A tryptophan on one of the target's strands sits among valines and isoleucines, forming a greasy patch edged by loops rich in proline and charged residues. The target is a DUF4365 domain-containing protein from Cystobacterineae, possibly just one domain of it, and the binder is a 66-residue minibinder.

Target sequence: MQLNDRKEQFSIAYVHAVASAAGVITSPMNHVDRLSVDIKLTGMPPAYPRCPEVNVQLKCTSNFELDEHDFGFPLPIKNYDDLRDDNLSVPRILIVLLVPKNIQDWLDIDESRMLARNCAYWHSLRGELPTTNKETVTVRVPRKNVTVHRLKQRA

Starting binder: MTLYEELEELIDEFVKENPNYTFDSMGGIVMIYIVFNLGGSYADLDDEELKELIEFVKEYMENYKK

Folding the sequences together gives this model.
């Protein structure tokens, strides 16, 4: 399995684990390459009584530079145009998992715990302006929309 | 009025002003915030988490209009 395929599979597993712990199921979207949707998240009762749904474009990169409040991610134009669509009944969001360059650092496991590096970040592009770029547009992903920094607050 | 009722009223106002959204589609964005930023479930939010979520929704609505 090539590195990019491993990144894709690892990011699906990462989001699946985070969602499952929150009472949210993950469904693969096999027929939706044309819609820039990799997975669907569905909140389940009793945790989510209204069964909300979100469609997700999932990205994973080891090449990133974090600024204080955000980071840049080069998003293919097709994905950008699909994610900024303002007419969707089910919201589409971008999730970017940041991983170490060395695959050996992605997981650190012993009998007491599993640590997956690093964090996933989410961003909504809904209603964003079109671009004249030909291949990619760099989107600014907010760092505040990050997997779980609130464990101490819940206690 | 409860904090859950305050949140729902805020979403209703947003949907009224933005016909491309539904209550349920905004519910999906709310779910993502809870899962990622809070690390929990909608049914089990405490008052501090609900206040944070209400502030997030206000912020989201402001950014969407701009």

Every structure and outcome here is a computed prediction, untested at the bench.

That tryptophan is the target's W122. The binder lays its second helix across the patch, while its third helix and loops reach the edges. Each variant makes two changes to the reference, the best design so far.

The first variant combines V35A and L38Q, both in the second helix. V35 packs against the target's A22, while L38 only grazes its R150. The pair outperforms the starting design in silico and becomes the reference. A35 lightly touches the target's V18, A22, V24 and Y48, and binder F36 now reaches target V18. A smaller side chain may let the helix settle, though polar glutamine could also suit the charged rim.

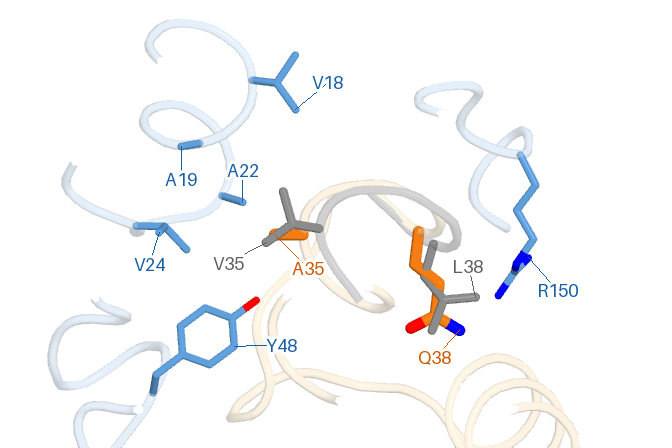
V35A and L38Q near target V18, A22, V24, Y48 and R150, with old side chains gray, new ones orange and target residues blue. Only one of the repeated predictions is pictured each time, with dashes for its possible hydrogen bonds; only those that persist from model to model count as bonds in the text.

Next come I29L and I34Y, at helix positions resting on the target's P91 and Y48 respectively. This variant underperforms badly in silico, with no reliable pose. Altered branching at 29 or extra bulk at 34 could spoil the fit.

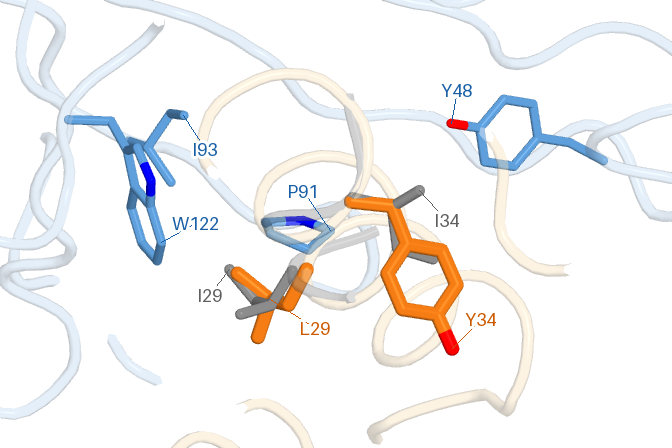
I29L and I34Y with target Y48, P91, I93 and W122.

I32L and F36L alter the heart of the interface. I32 touches the target's V54, I93 and W122, and F36 its V18, L41, I95, W122 and T147. In silico the result is a tie, so the reference stays. L32 keeps the same partners, while L36 packs only on W122 and T147, suggesting that the ring's longer reach is dispensable.

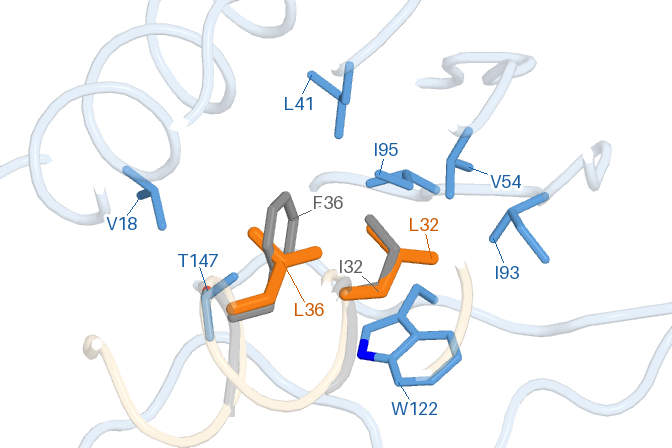
F36L and I32L among target V18, V54, I93, I95, W122 and T147.

Y21M and Y42R replace two loop tyrosines. Y21 leans on the target's R126, while Y42 packs on its Y48 and pairs backbones with its A47. The variant underperforms by a wide margin in silico. The pose shifts, and although M21 still meets R126, R42 trades its predecessor's contacts for a hydrogen bond to the backbone of target A22. Losing that loop anchor may unseat the binder.

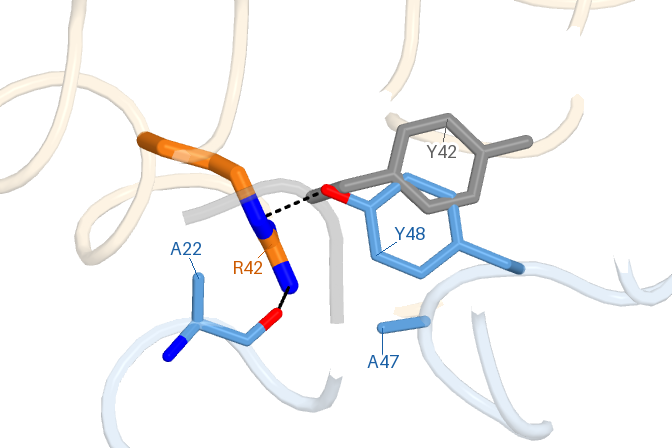
Y42R beside target A22, A47 and Y48.

F36L returns alongside G27W, which changes a second-helix glycine that just brushes the target's P52. Together they outperform the reference in silico and are carried forward. L36 again packs on target W122 and T147. W27 lies against the target's P49, R50 and P52 and hydrogen-bonds to the P49 backbone. Prolines make good partners for a flat aromatic ring, which may explain the gain, although G27W is never tested alone.

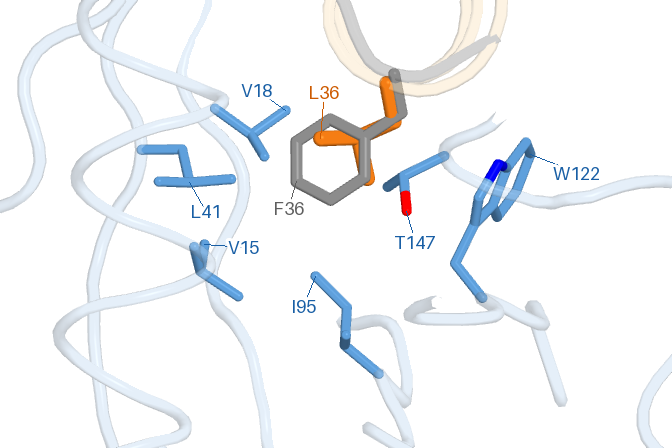
F36L with target V18, L41, I95, W122 and T147.

Y21F removes a hydroxyl from the ring touching target R126, and Y33R charges a helix position that skims target W122. In silico, this pair heavily underperforms. Both new residues keep those contacts, but binder A43 loses its hold on target A47. The local contacts explain little, though arginine may be uncomfortable beside a greasy patch.

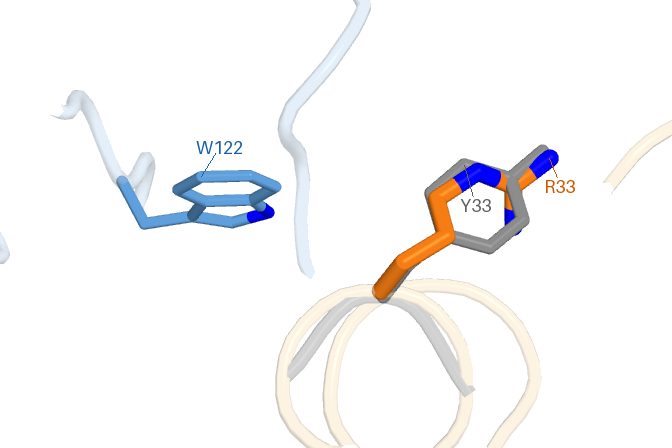
Y33R next to target W122.

Y21K again changes the partner of target R126, this time with S41I, in the loop resting on target A47. The variant underperforms severely in silico and finds no dependable pose. Lysine could repel the arginine, or branched isoleucine could strain the loop.

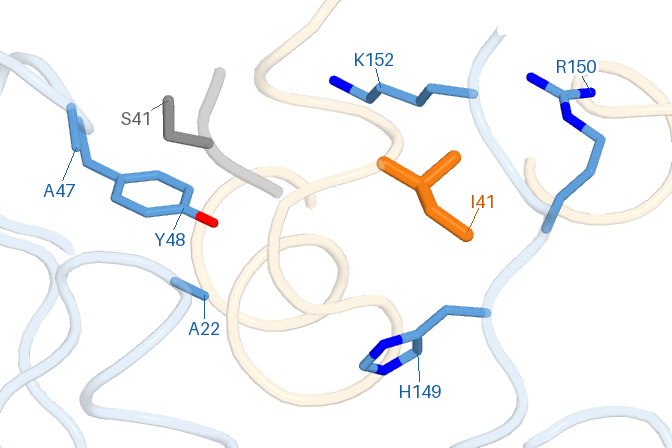
S41I near target A47, Y48, H149 and R150.

N20D changes a loop residue that hydrogen-bonds to the target's D86 and R126, while E48L replaces a third-helix glutamate grazing its R150. The pair underperforms in silico. L48 packs on R150, but D20 keeps only the backbone bond to R126. Aspartate lacks asparagine's side-chain hydrogen-bond donor and probably repels D86.

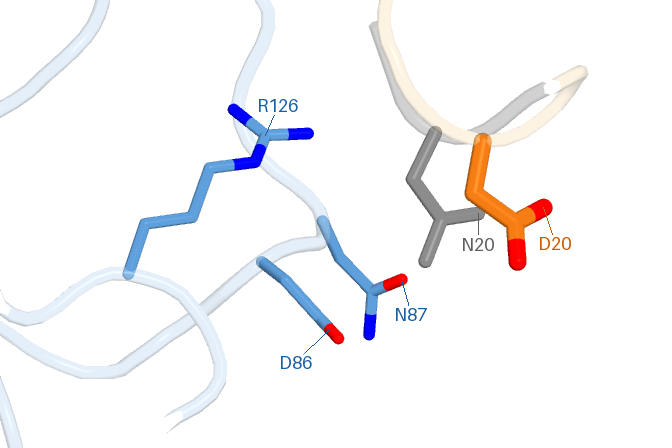
N20D with target D86, N87 and R126.

I34V trims a side chain packed on target Y48, and G39N fills out a loop glycine close to target H149. The result strongly underperforms in silico. The pose moves, V34 scarcely reaches Y48, N39 brushes the target's K144 and V146, and binder N20 loses its bonds. Glycine may permit a turn that other residues disturb.

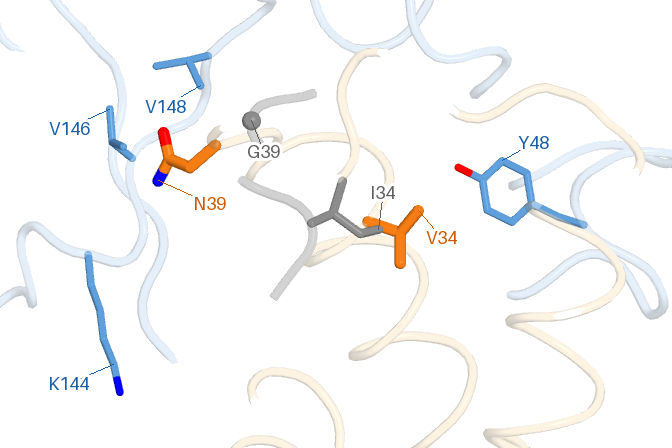
G39N and I34V with target Y48, K144, V146 and V148.

G40V changes the neighboring glycine, whose backbone bonds to target Y48. It comes with M61Q, in the third helix and without a lasting target contact. This variant outperforms the reference in silico and replaces it. V40 keeps the bond and Q61 stays off the interface. Binder M31 gains target T42 and binder S41 gains target Y48, though a salt bridge to target R150 disappears. The loop may sit more snugly, but neither change can be credited separately.

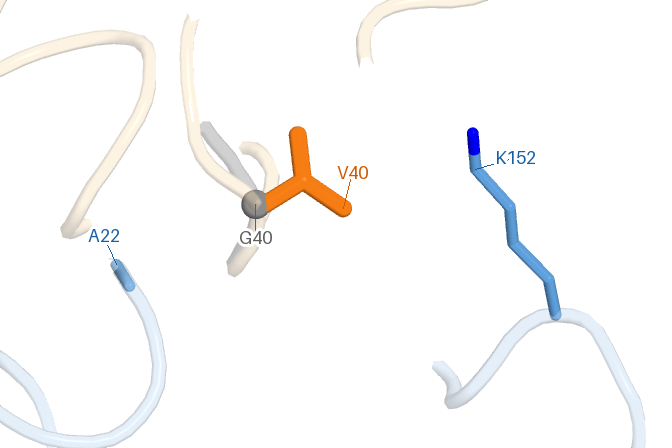
G40V near target A22 and K152.

G39D revisits the glycine near the target's A22 and H149, while E59H replaces a third-helix salt-bridge partner of its K144. In silico, the variant underperforms sharply. D39 hydrogen-bonds to H149, but H59 makes no stable contact. The new bond apparently cannot repay the lost charge pair, the lost glycine flexibility, or both.

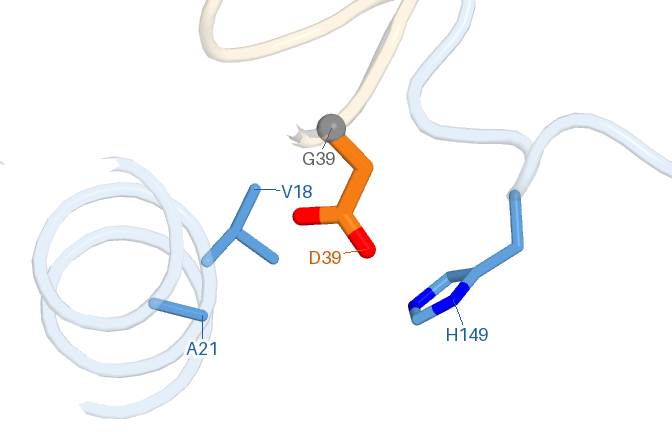
G39D with target V18, A21 and H149.

M31E targets a helix residue nestled among the target's V24, L41, T42, Y48, P52 and V54. Its companion, K65Y, changes a tail lysine paired with target D86. They underperform drastically in silico, leaving no trustworthy pose. Burying a charge in that mostly nonpolar pocket is a likely cost, on top of removing the salt bridge.

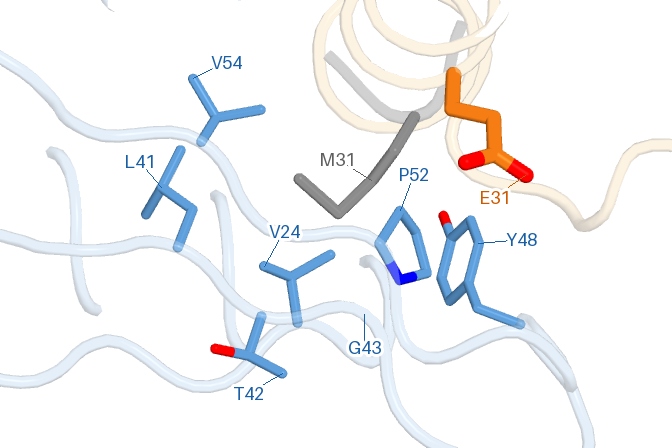
M31E amid target V24, L41, T42, Y48, P52 and V54.

L45Y enlarges a loop residue with no regular target contact, and E49D shortens a third-helix partner of target K152. This variant greatly underperforms in silico. Y45 stays off the target and D49 keeps the salt bridge, yet binder W27, V40 and S41 all lose contacts with the target's A47–P49 stretch. The damage may travel through the binder's own fold.

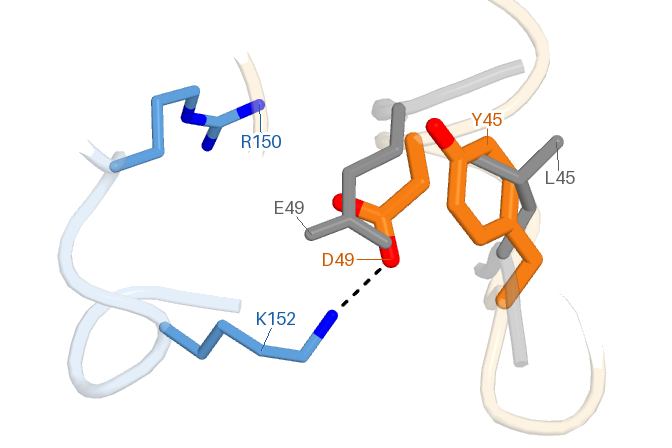
E49D and L45Y with target R150 and K152.

W27V shrinks the residue covering the target's P49, R50 and P52, while A43Y enlarges one that pairs backbones with its A47. The combination underperforms in silico. V27 reaches only P52, and Y43 packs on target P46 and A47 but loses the backbone bond. Both changes plausibly loosen the grip on this loop.

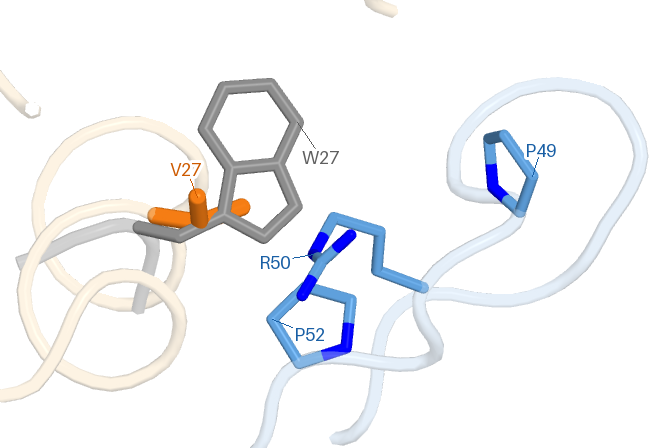
W27V beside target P49, R50 and P52.

L36F restores the ring where leucine touches the target's W122 and T147, and D44L replaces a loop aspartate just within reach of its K152. In silico, this underperforms the reference. F36 regains target V18, L41 and I95, while L44 has no consistent partner. Since a variant with leucine earlier tied one with phenylalanine, losing the aspartate may matter, but the changes are not separated.

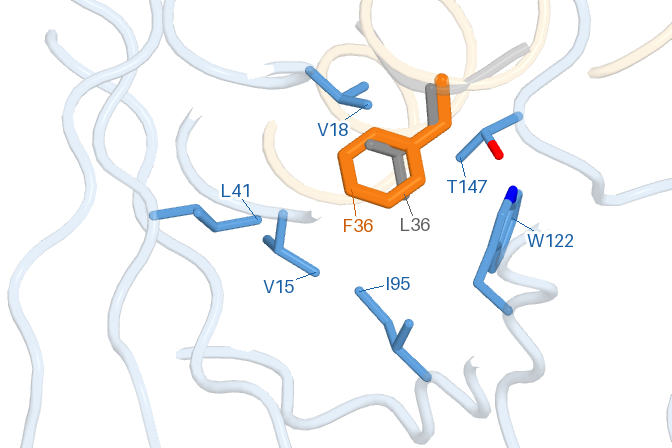
L36F with target V18, L41, I95, W122 and T147.

I34V reappears at the contact with target Y48, now with K65S at the salt bridge to target D86. The variant matches the reference in silico and is not adopted. V34 still packs on Y48, while S65 lets go. That bridge seems optional, which points toward G39N and M31E as the likelier culprits in the earlier pairings.

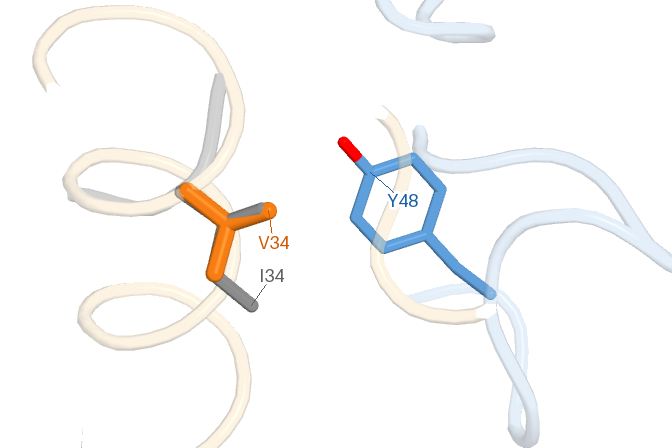
I34V against target Y48.

W27Y and I34F place different rings against the target's P49–P52 stretch and its Y48, respectively. The pair underperforms dramatically in silico. Y27 keeps target R50 and P52 but loses P49, and though F34 meets Y48, binder V40 and S41 no longer do. Tyrosine may cover too little, and phenylalanine may crowd the loop.

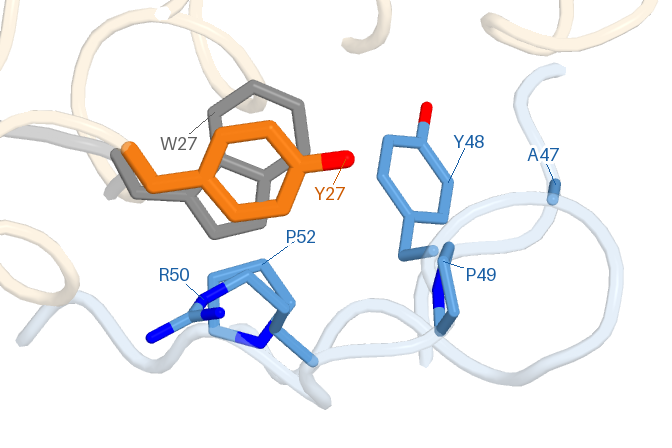
W27Y with target A47, Y48, P49, R50 and P52.

S25N changes a second-helix serine touching target P91, and L36M the leucine on target W122 and T147. In silico the variant draws level, leaving the reference in place. N25 hydrogen-bonds to the target's R126 and S89 backbone, and M36 adds its I95. Other contacts with target D86 and P91 fade, so gains and losses may cancel.

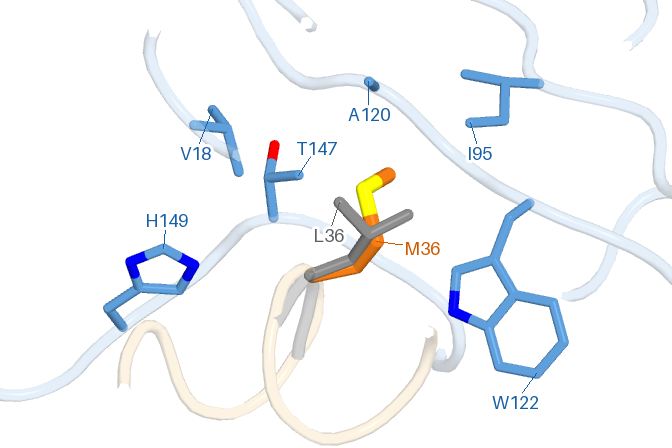
L36M among target V18, I95, W122, T147 and H149.

A35Y enlarges the alanine lightly touching the target's V18, A22, V24 and Y48, while L36T puts a polar group at the contact with its W122. The variant falls far behind, underperforming in silico. Y35 packs against the target's V18, A19, A22, V24 and L41, and T36 hydrogen-bonds to W122, but contacts elsewhere slip. The ring may prop the helix up, and threonine may be too small and polar.

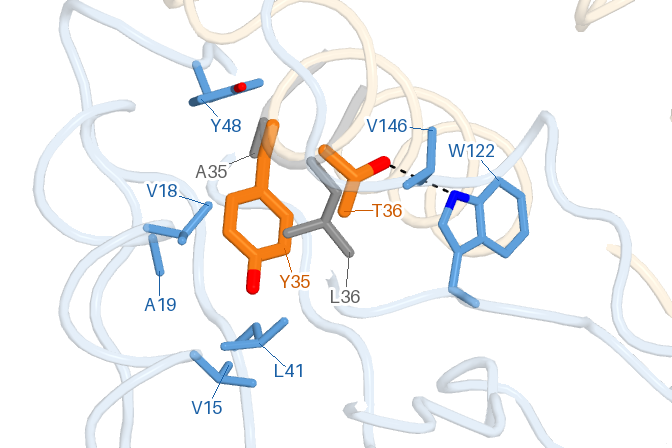
A35Y and L36T with target V18, A19, L41, Y48 and W122.

The best design overall is the reference reached with G40V and M61Q, which also carries V35A, L38Q, G27W and F36L. It far outperforms the starting design in silico, with a confidently predicted interface.

Final binder: MTLYEELEELIDEFVKENPNYTFDSMWGIVMIYIALNQGVSYADLDDEELKELIEFVKEYQENYKK

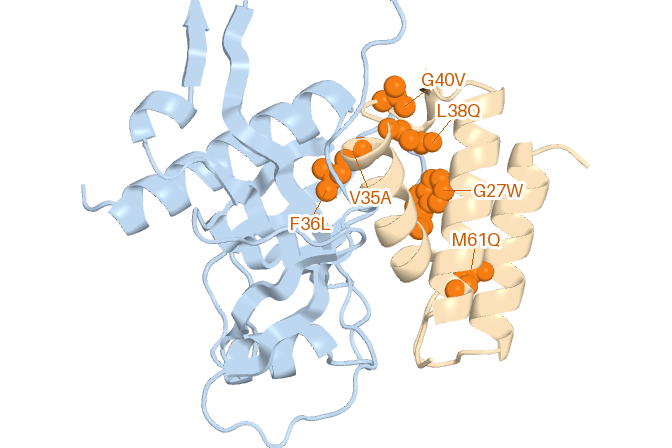
The final complex, with the target pale blue, the binder pale orange and side chains that differ from the start as orange spheres.

For this target, the predictions favor a nonpolar helix face: methionine at binder position 31, isoleucine or leucine at 32, and a medium-sized hydrophobic residue such as leucine or methionine at 36, covering the target's surface from V24 to W122. They favor tryptophan at 27 against the target's proline-rich loop, isoleucine or valine at 34, and a small residue at 35.

Around the edges, the favored binder keeps N20 by target D86, Y21 on target R126, and E59 opposite target K144. Its G39 and V40 lead into Y42 and A43, whose backbones hold target A47. Because changes come in pairs, the cautions are inferences: avoid charge at 31 or 33, an acid at 20, rings at 34 or 35, and new contacts that come at the expense of the grip on the target's A47–P52 loop.